# Side-chain substitutions in a minibinder against a Campylobacter HicA family toxin

The target was a HicA family toxin from a type II toxin-antitoxin system of Campylobacter, possibly a single domain of the protein. Its site comprised a helical surface with both nonpolar and charged residues, an adjacent strand and nearby loops.

Target sequence: MITKDNLKQVLENLGFKNKNENYVKTINNYTLLIDYKNQSINYPKEIKIHDKTTSNFSHPENFVVFECVHRLLEKGYKAEHLELEPKWNLGRDKKRW

Starting sequence of the 83-residue minibinder: QRRYIKVTIPDEDGGDEDPVYMNLDKPFEVMMMAIEILENAEESGEDEEEVERLYQLLMQAYDRMMEKMENLIDRYARRKRSQ

The binder's first strand paired with target H81, E83 and E85, while its two helices met target M1 and the stretch from P60 to Y77. All structures, and all effects of substitutions on binding, were computed rather than measured. Each variant was built from and compared with the template, the best design up to that point. Substituted positions always refer to the binder.

## 1. I to D at position 5, A to M at position 77

These substitutions together ranked far worse. In the template, I5 on the first strand lay against target V65, C68 and L84, whereas A77 on the second helix only grazed target Y77. The variant could not be placed reliably, but the cost of burying a carboxylate in a nonpolar patch was a plausible cause.

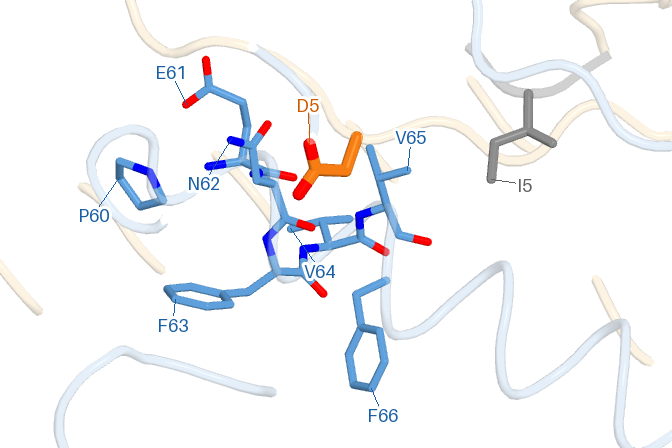
I to D at position 5, overlaid on the template's pose near target V64 and V65, with the old side chain gray, the new one orange and target residues blue. In every panel, a dashed line is a polar contact in that particular model; the text counts only contacts that most of the models share.

## 2. R to K at position 2, R to Y at position 3

Predicted binding was essentially unchanged. In the binder's N-terminal loop, R3 had formed a salt bridge with target E61 and a hydrogen bond to N62. Y3 only brushed target E85 and P86, and K2 made similarly faint contacts, suggesting that the original polar interactions were dispensable.

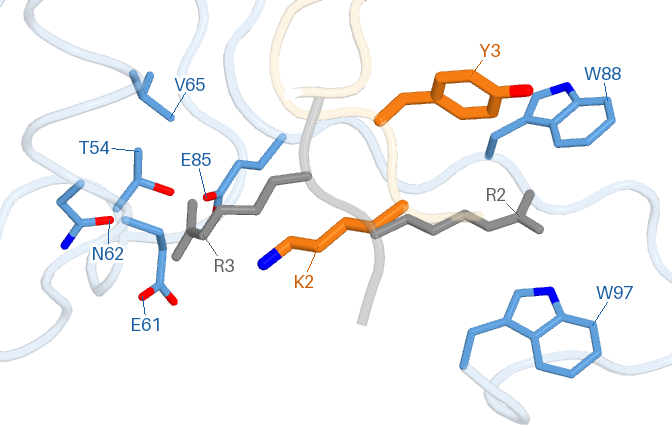
R to K at position 2 and R to Y at position 3, with target E61, N62 and E85.

## 3. R to Q at position 3, L to A at position 24

The modelled interface deteriorated sharply. Q3 stayed against target E61 and hydrogen-bonded to E85. On the first helix, L24 had covered target V64, V65 and C68, a patch that the short alanine scarcely reached. Since position 3 had already tolerated a change, lost nonpolar packing was the likelier cause, although it was not isolated.

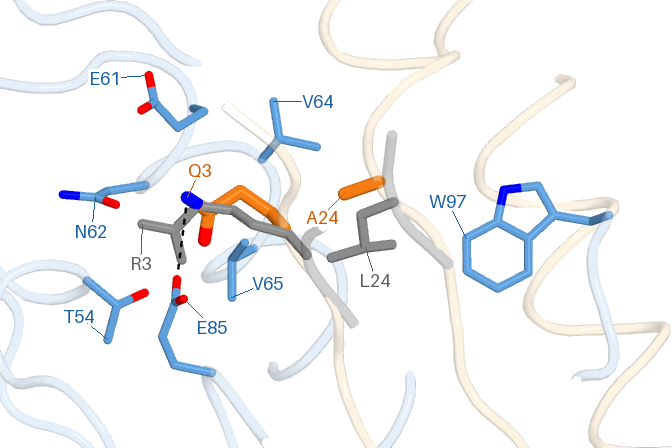
R to Q at position 3 and L to A at position 24, with target E61, V64, V65 and E85.

## 4. F to W at position 28, A to S at position 77

This pair was predicted to impair binding. F28 on the first helix had rested on target P60 and E61, but tryptophan kept only E61, perhaps because its larger ring fitted poorly. S77, like the alanine, lightly touched target Y77, and its share of the loss was unknown.

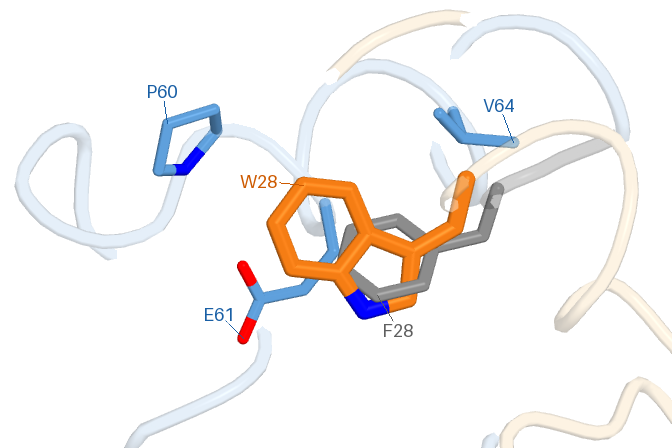
F to W at position 28, with target P60, E61 and V64.

## 5. A to G at position 34

The variant ranked worse. Removing this methyl group from the first helix ended its contact with target M1, and a new contact between binder M31 and target E61 did not compensate. Glycine may also have destabilized the helix.

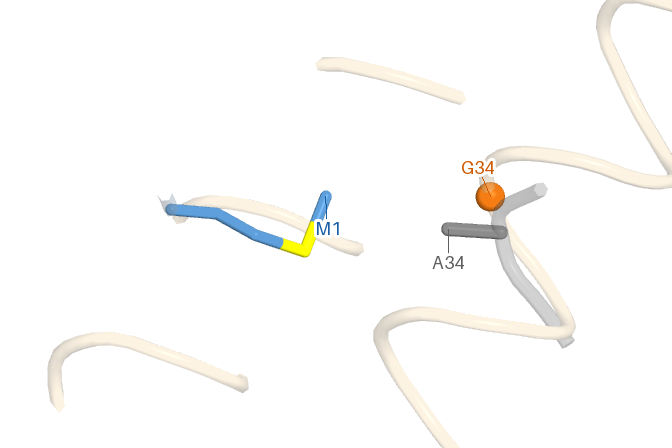
A to G at position 34, beside target M1.

## 6. E to N at position 70

Predicted binding was weaker. E70 on the second helix had formed salt bridges with target R71 and K75. Asparagine remained against both but lacked the charge, and binder M66 lost contact with R71. The substitution apparently gave up electrostatic attraction without supplying anything in return.

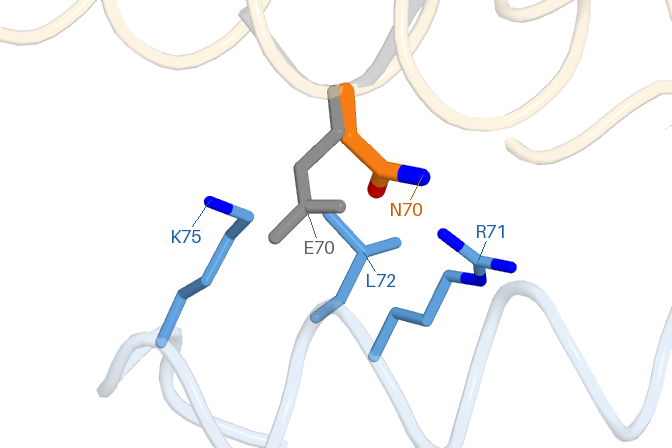
E to N at position 70, with target R71, L72 and K75.

## 7. I to W at position 5, I to T at position 73

The result was a large predicted loss. No dependable binding geometry emerged, so only the old contacts offered clues. Tryptophan may have been too bulky for the space beside target V65, C68 and L84, while threonine on the second helix would offer less nonpolar surface to target Y77.

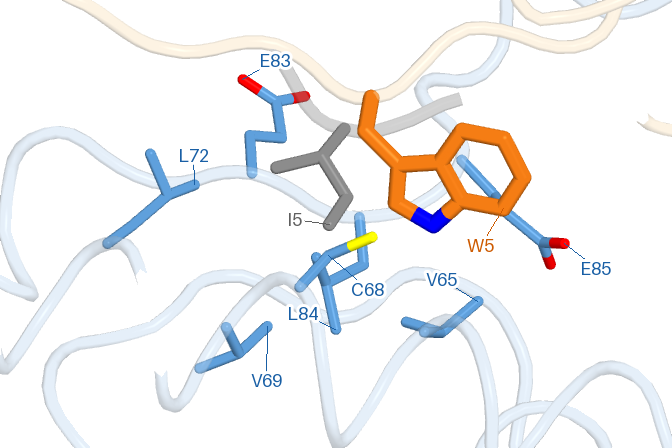
I to W at position 5, with target V65, C68 and L84.

## 8. R to L at position 2, F to V at position 28

This variant ranked about level with the template. L2 reached target L90, and V28 lay against target E61 and V64. Although position 28 no longer covered target P60, binder I35 now did, which may explain why this variant fared better than the one containing W28.

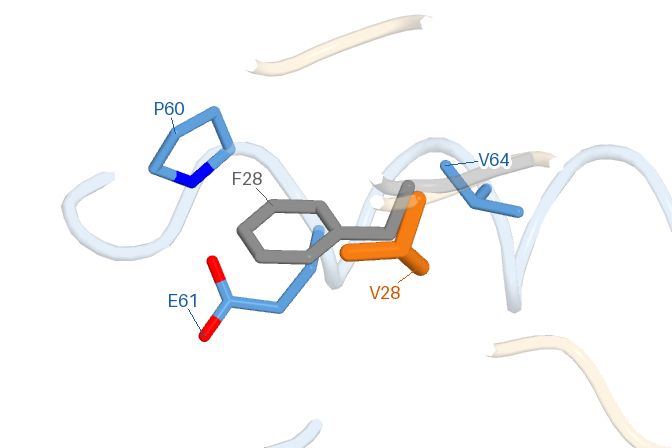
F to V at position 28, with target P60, E61 and V64.

## 9. I to M at position 5, M to V at position 66

Predicted binding became much weaker. M5 retained target C68 and L84 but exchanged V65 for V69. On the second helix, M66 had spanned target E67, C68 and R71, whereas the shorter, branched valine reached only R71. Either change in packing could have been responsible.

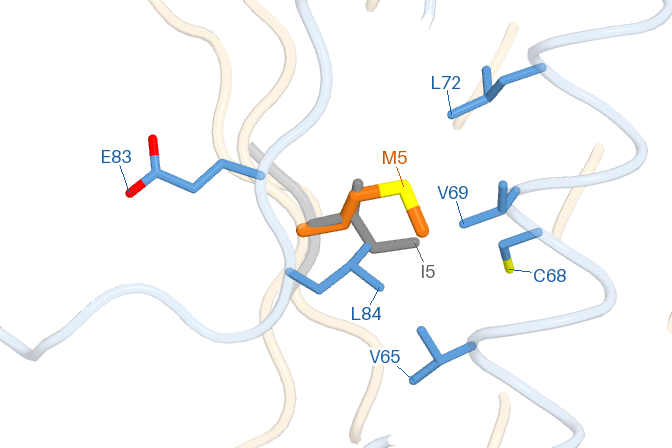
I to M at position 5, with target V65, C68, V69 and L84.

## 10. R to F at position 2

The substitution had no appreciable effect on predicted binding. Neither side chain made a persistent contact with the target, consistent with a peripheral loop position indifferent to charge or aromatic character.

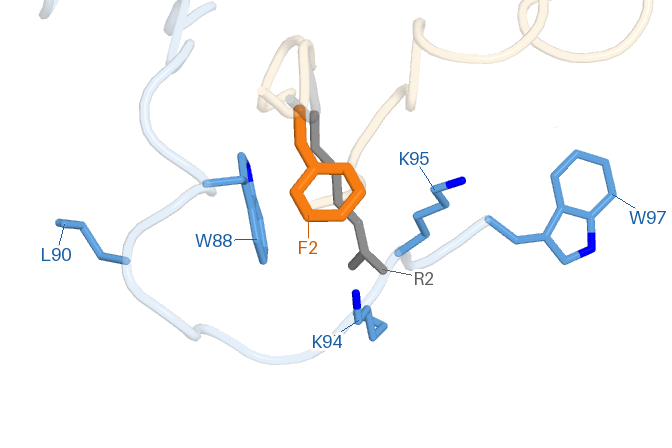
R to F at position 2, with target W88, L90 and W97.

## 11. K to H at position 6, D to Q at position 74

The combination ranked far worse. H6 preserved the first strand's backbone hydrogen bond with target E83 but lost the salt bridge to it. On the second helix, D74 had formed a salt bridge with target K75 and a hydrogen bond to Y77, both reduced to glancing contacts with glutamine. Removing charge pairs from separate parts of the interface probably compounded the cost.

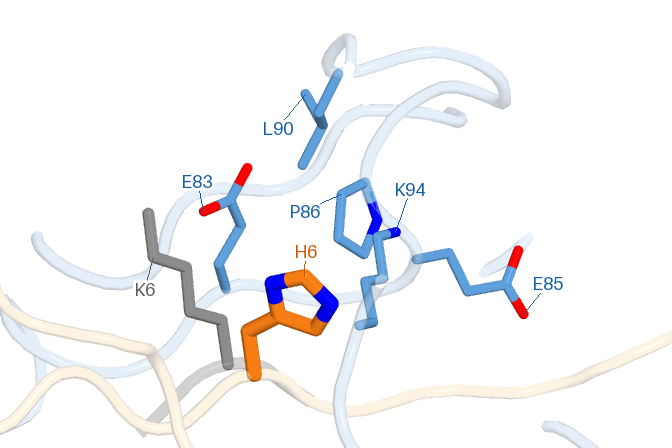
K to H at position 6, with target E83, E85 and P86.

## 12. Y to E at position 4, K to Y at position 6

The modelled interface deteriorated. Both strand residues kept their backbone hydrogen bonds, but E4 lost the tyrosine's packing against target W88, and Y6 touched target E83 and P86 without a salt bridge. Side chains thus appeared to matter even with strand pairing intact, though their separate effects were unresolved.

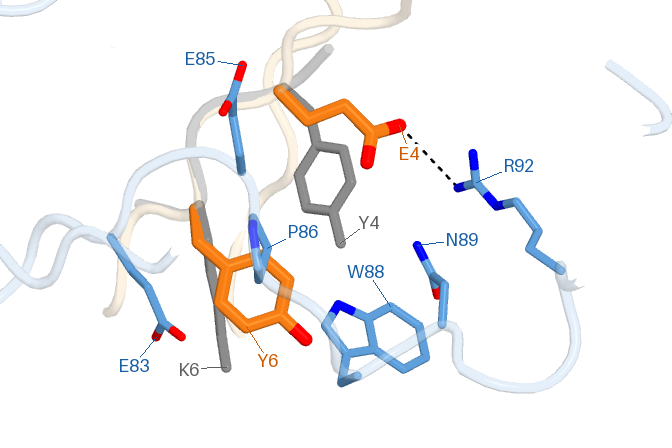
Y to E at position 4 and K to Y at position 6, with target E83, E85, P86 and W88.

## 13. M to Q at position 66

This single substitution was predicted to impair binding severely. Glutamine kept contact with target R71 but lost E67 and C68, as valine had. Because glutamine is similar to methionine in length but polar, the position seemed to need nonpolar character, probably along with the reach that valine lacked.

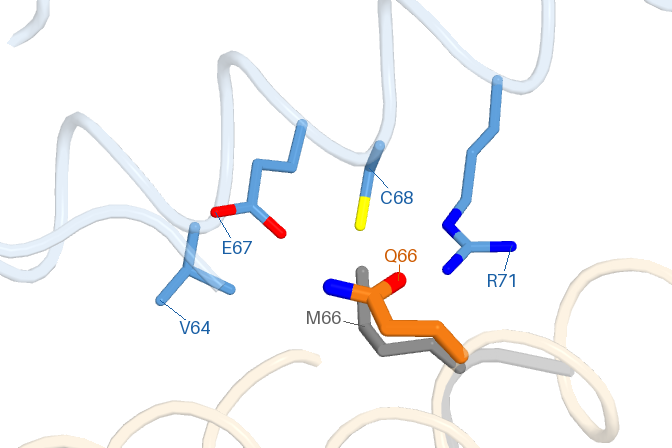
M to Q at position 66, with target V64, E67, C68 and R71.

## 14. R to K at position 3

The ranking was effectively unaltered. Lysine lay against target E61 and E85 without the arginine's salt bridge or its hydrogen bond to target N62. This again suggested that those loop interactions contributed little.

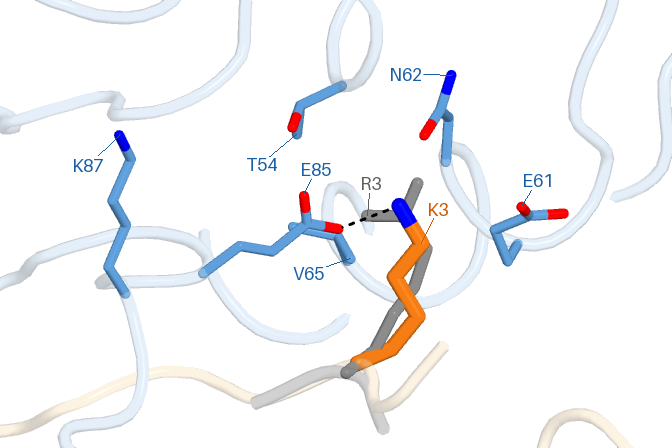
R to K at position 3, with target E61, N62 and E85.

## 15. K to R at position 6, D to E at position 74

Predicted binding held steady, and the starting design remained the template. R6 kept both the backbone hydrogen bond and the salt bridge with target E83. E74 kept the hydrogen bond to target Y77, though not the salt bridge with K75. Compared with variant 11, conserving the charges seemed to preserve enough of the polar network.

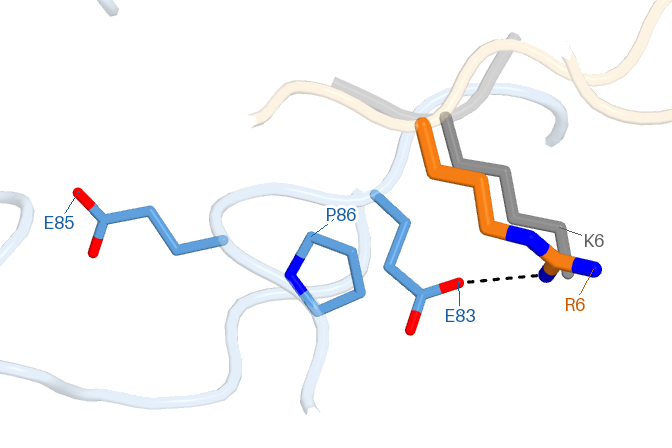
K to R at position 6, with target E83, E85 and P86.

## 16. E to I at position 70

The variant ranked better and became the template. Isoleucine gave up the salt bridges but still lay against target R71 and K75 and also reached L72, while binder D74 gained packing against target Y77. Arginine and lysine have hydrocarbon stems that, with a neighboring leucine, can form a nonpolar surface. Covering it plausibly outweighed the lost charge, a compensation that polar asparagine could not provide.

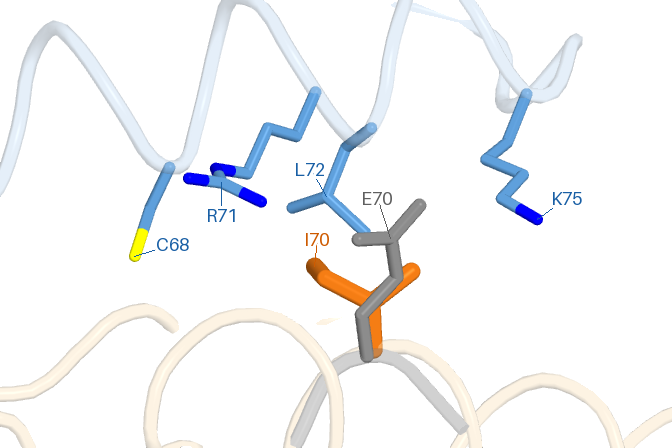
E to I at position 70, with target C68, R71, L72 and K75.

## 17. P to G at position 27, Y to Q at position 62

Added to the I70 template, these substitutions gave a predicted gain and were kept. G27 on the first helix, like the proline, only skimmed target V64. Q62 on the second helix retained target M1 but lost the tyrosine's contacts with V64 and E67, including a hydrogen bond.

Elsewhere, binder F28 gained target V65, binder M31 gained target E61, and binder Y55 hydrogen-bonded to target N6. Meanwhile, binder I5 and L24 lost target V65, and L24 also lost V64. Removing a rigid proline and a bulky ring may have let the helices resettle, but the contacts did not clearly explain the gain, and neither substitution was tested alone.

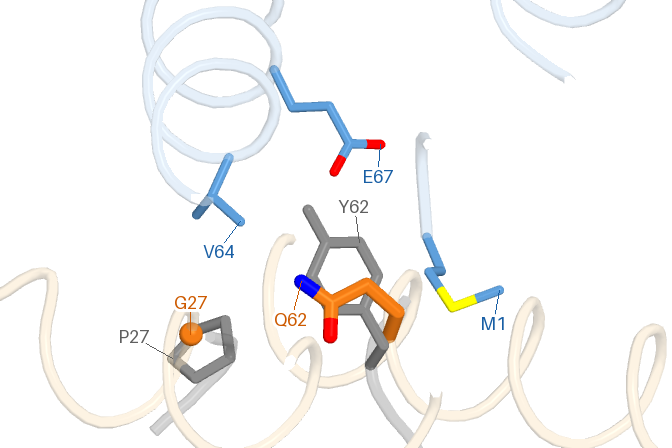
P to G at position 27 and Y to Q at position 62, with target M1, V64 and E67.

## Final design and preferences of the target

The best design overall was variant 17, carrying P to G at position 27, Y to Q at position 62 and E to I at position 70. It ranked better than the starting design, and its interface was predicted with confidence.

Final sequence: QRRYIKVTIPDEDGGDEDPVYMNLDKGFEVMMMAIEILENAEESGEDEEEVERLYQLLMQAQDRMMEKMINLIDRYARRKRSQ

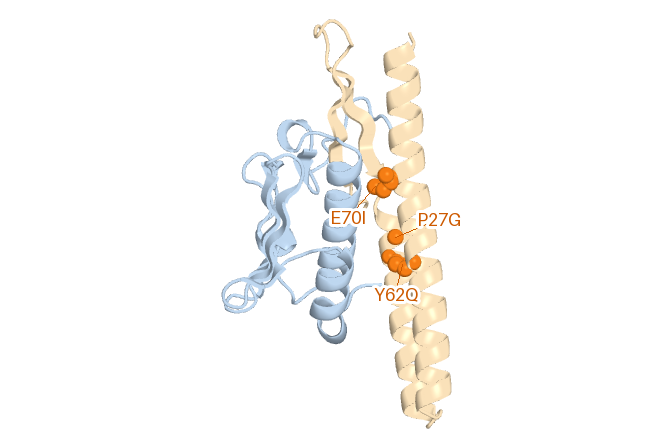
The final complex, with the target pale blue, the binder pale orange and side chains that differ from the start as orange spheres.

The predictions favored a binder strand paired along target H81 to E85, beside nonpolar packing around target C68. The clearest evidence supported a long nonpolar side chain, methionine, at binder position 66, isoleucine over glutamate or asparagine at 70, and alanine over glycine at 34.

Paired substitutions gave less direct support for isoleucine at 5, leucine at 24 (although its packing lessened in the final design), an aromatic residue at 4 against target W88, a positive charge at 6 opposite target E83, and a carboxylate at 74 near target Y77. G27 and Q62 were favored as a pair. Positions 2 and 3 were permissive, and position 28 accommodated phenylalanine or valine.

The predictions argued against neutral amides at 66 and 70 and, more tentatively, against charge or extra bulk at 5, shortening the side chain at 24 or 66, tryptophan at 28, and removing the charges at 6 and 74 together.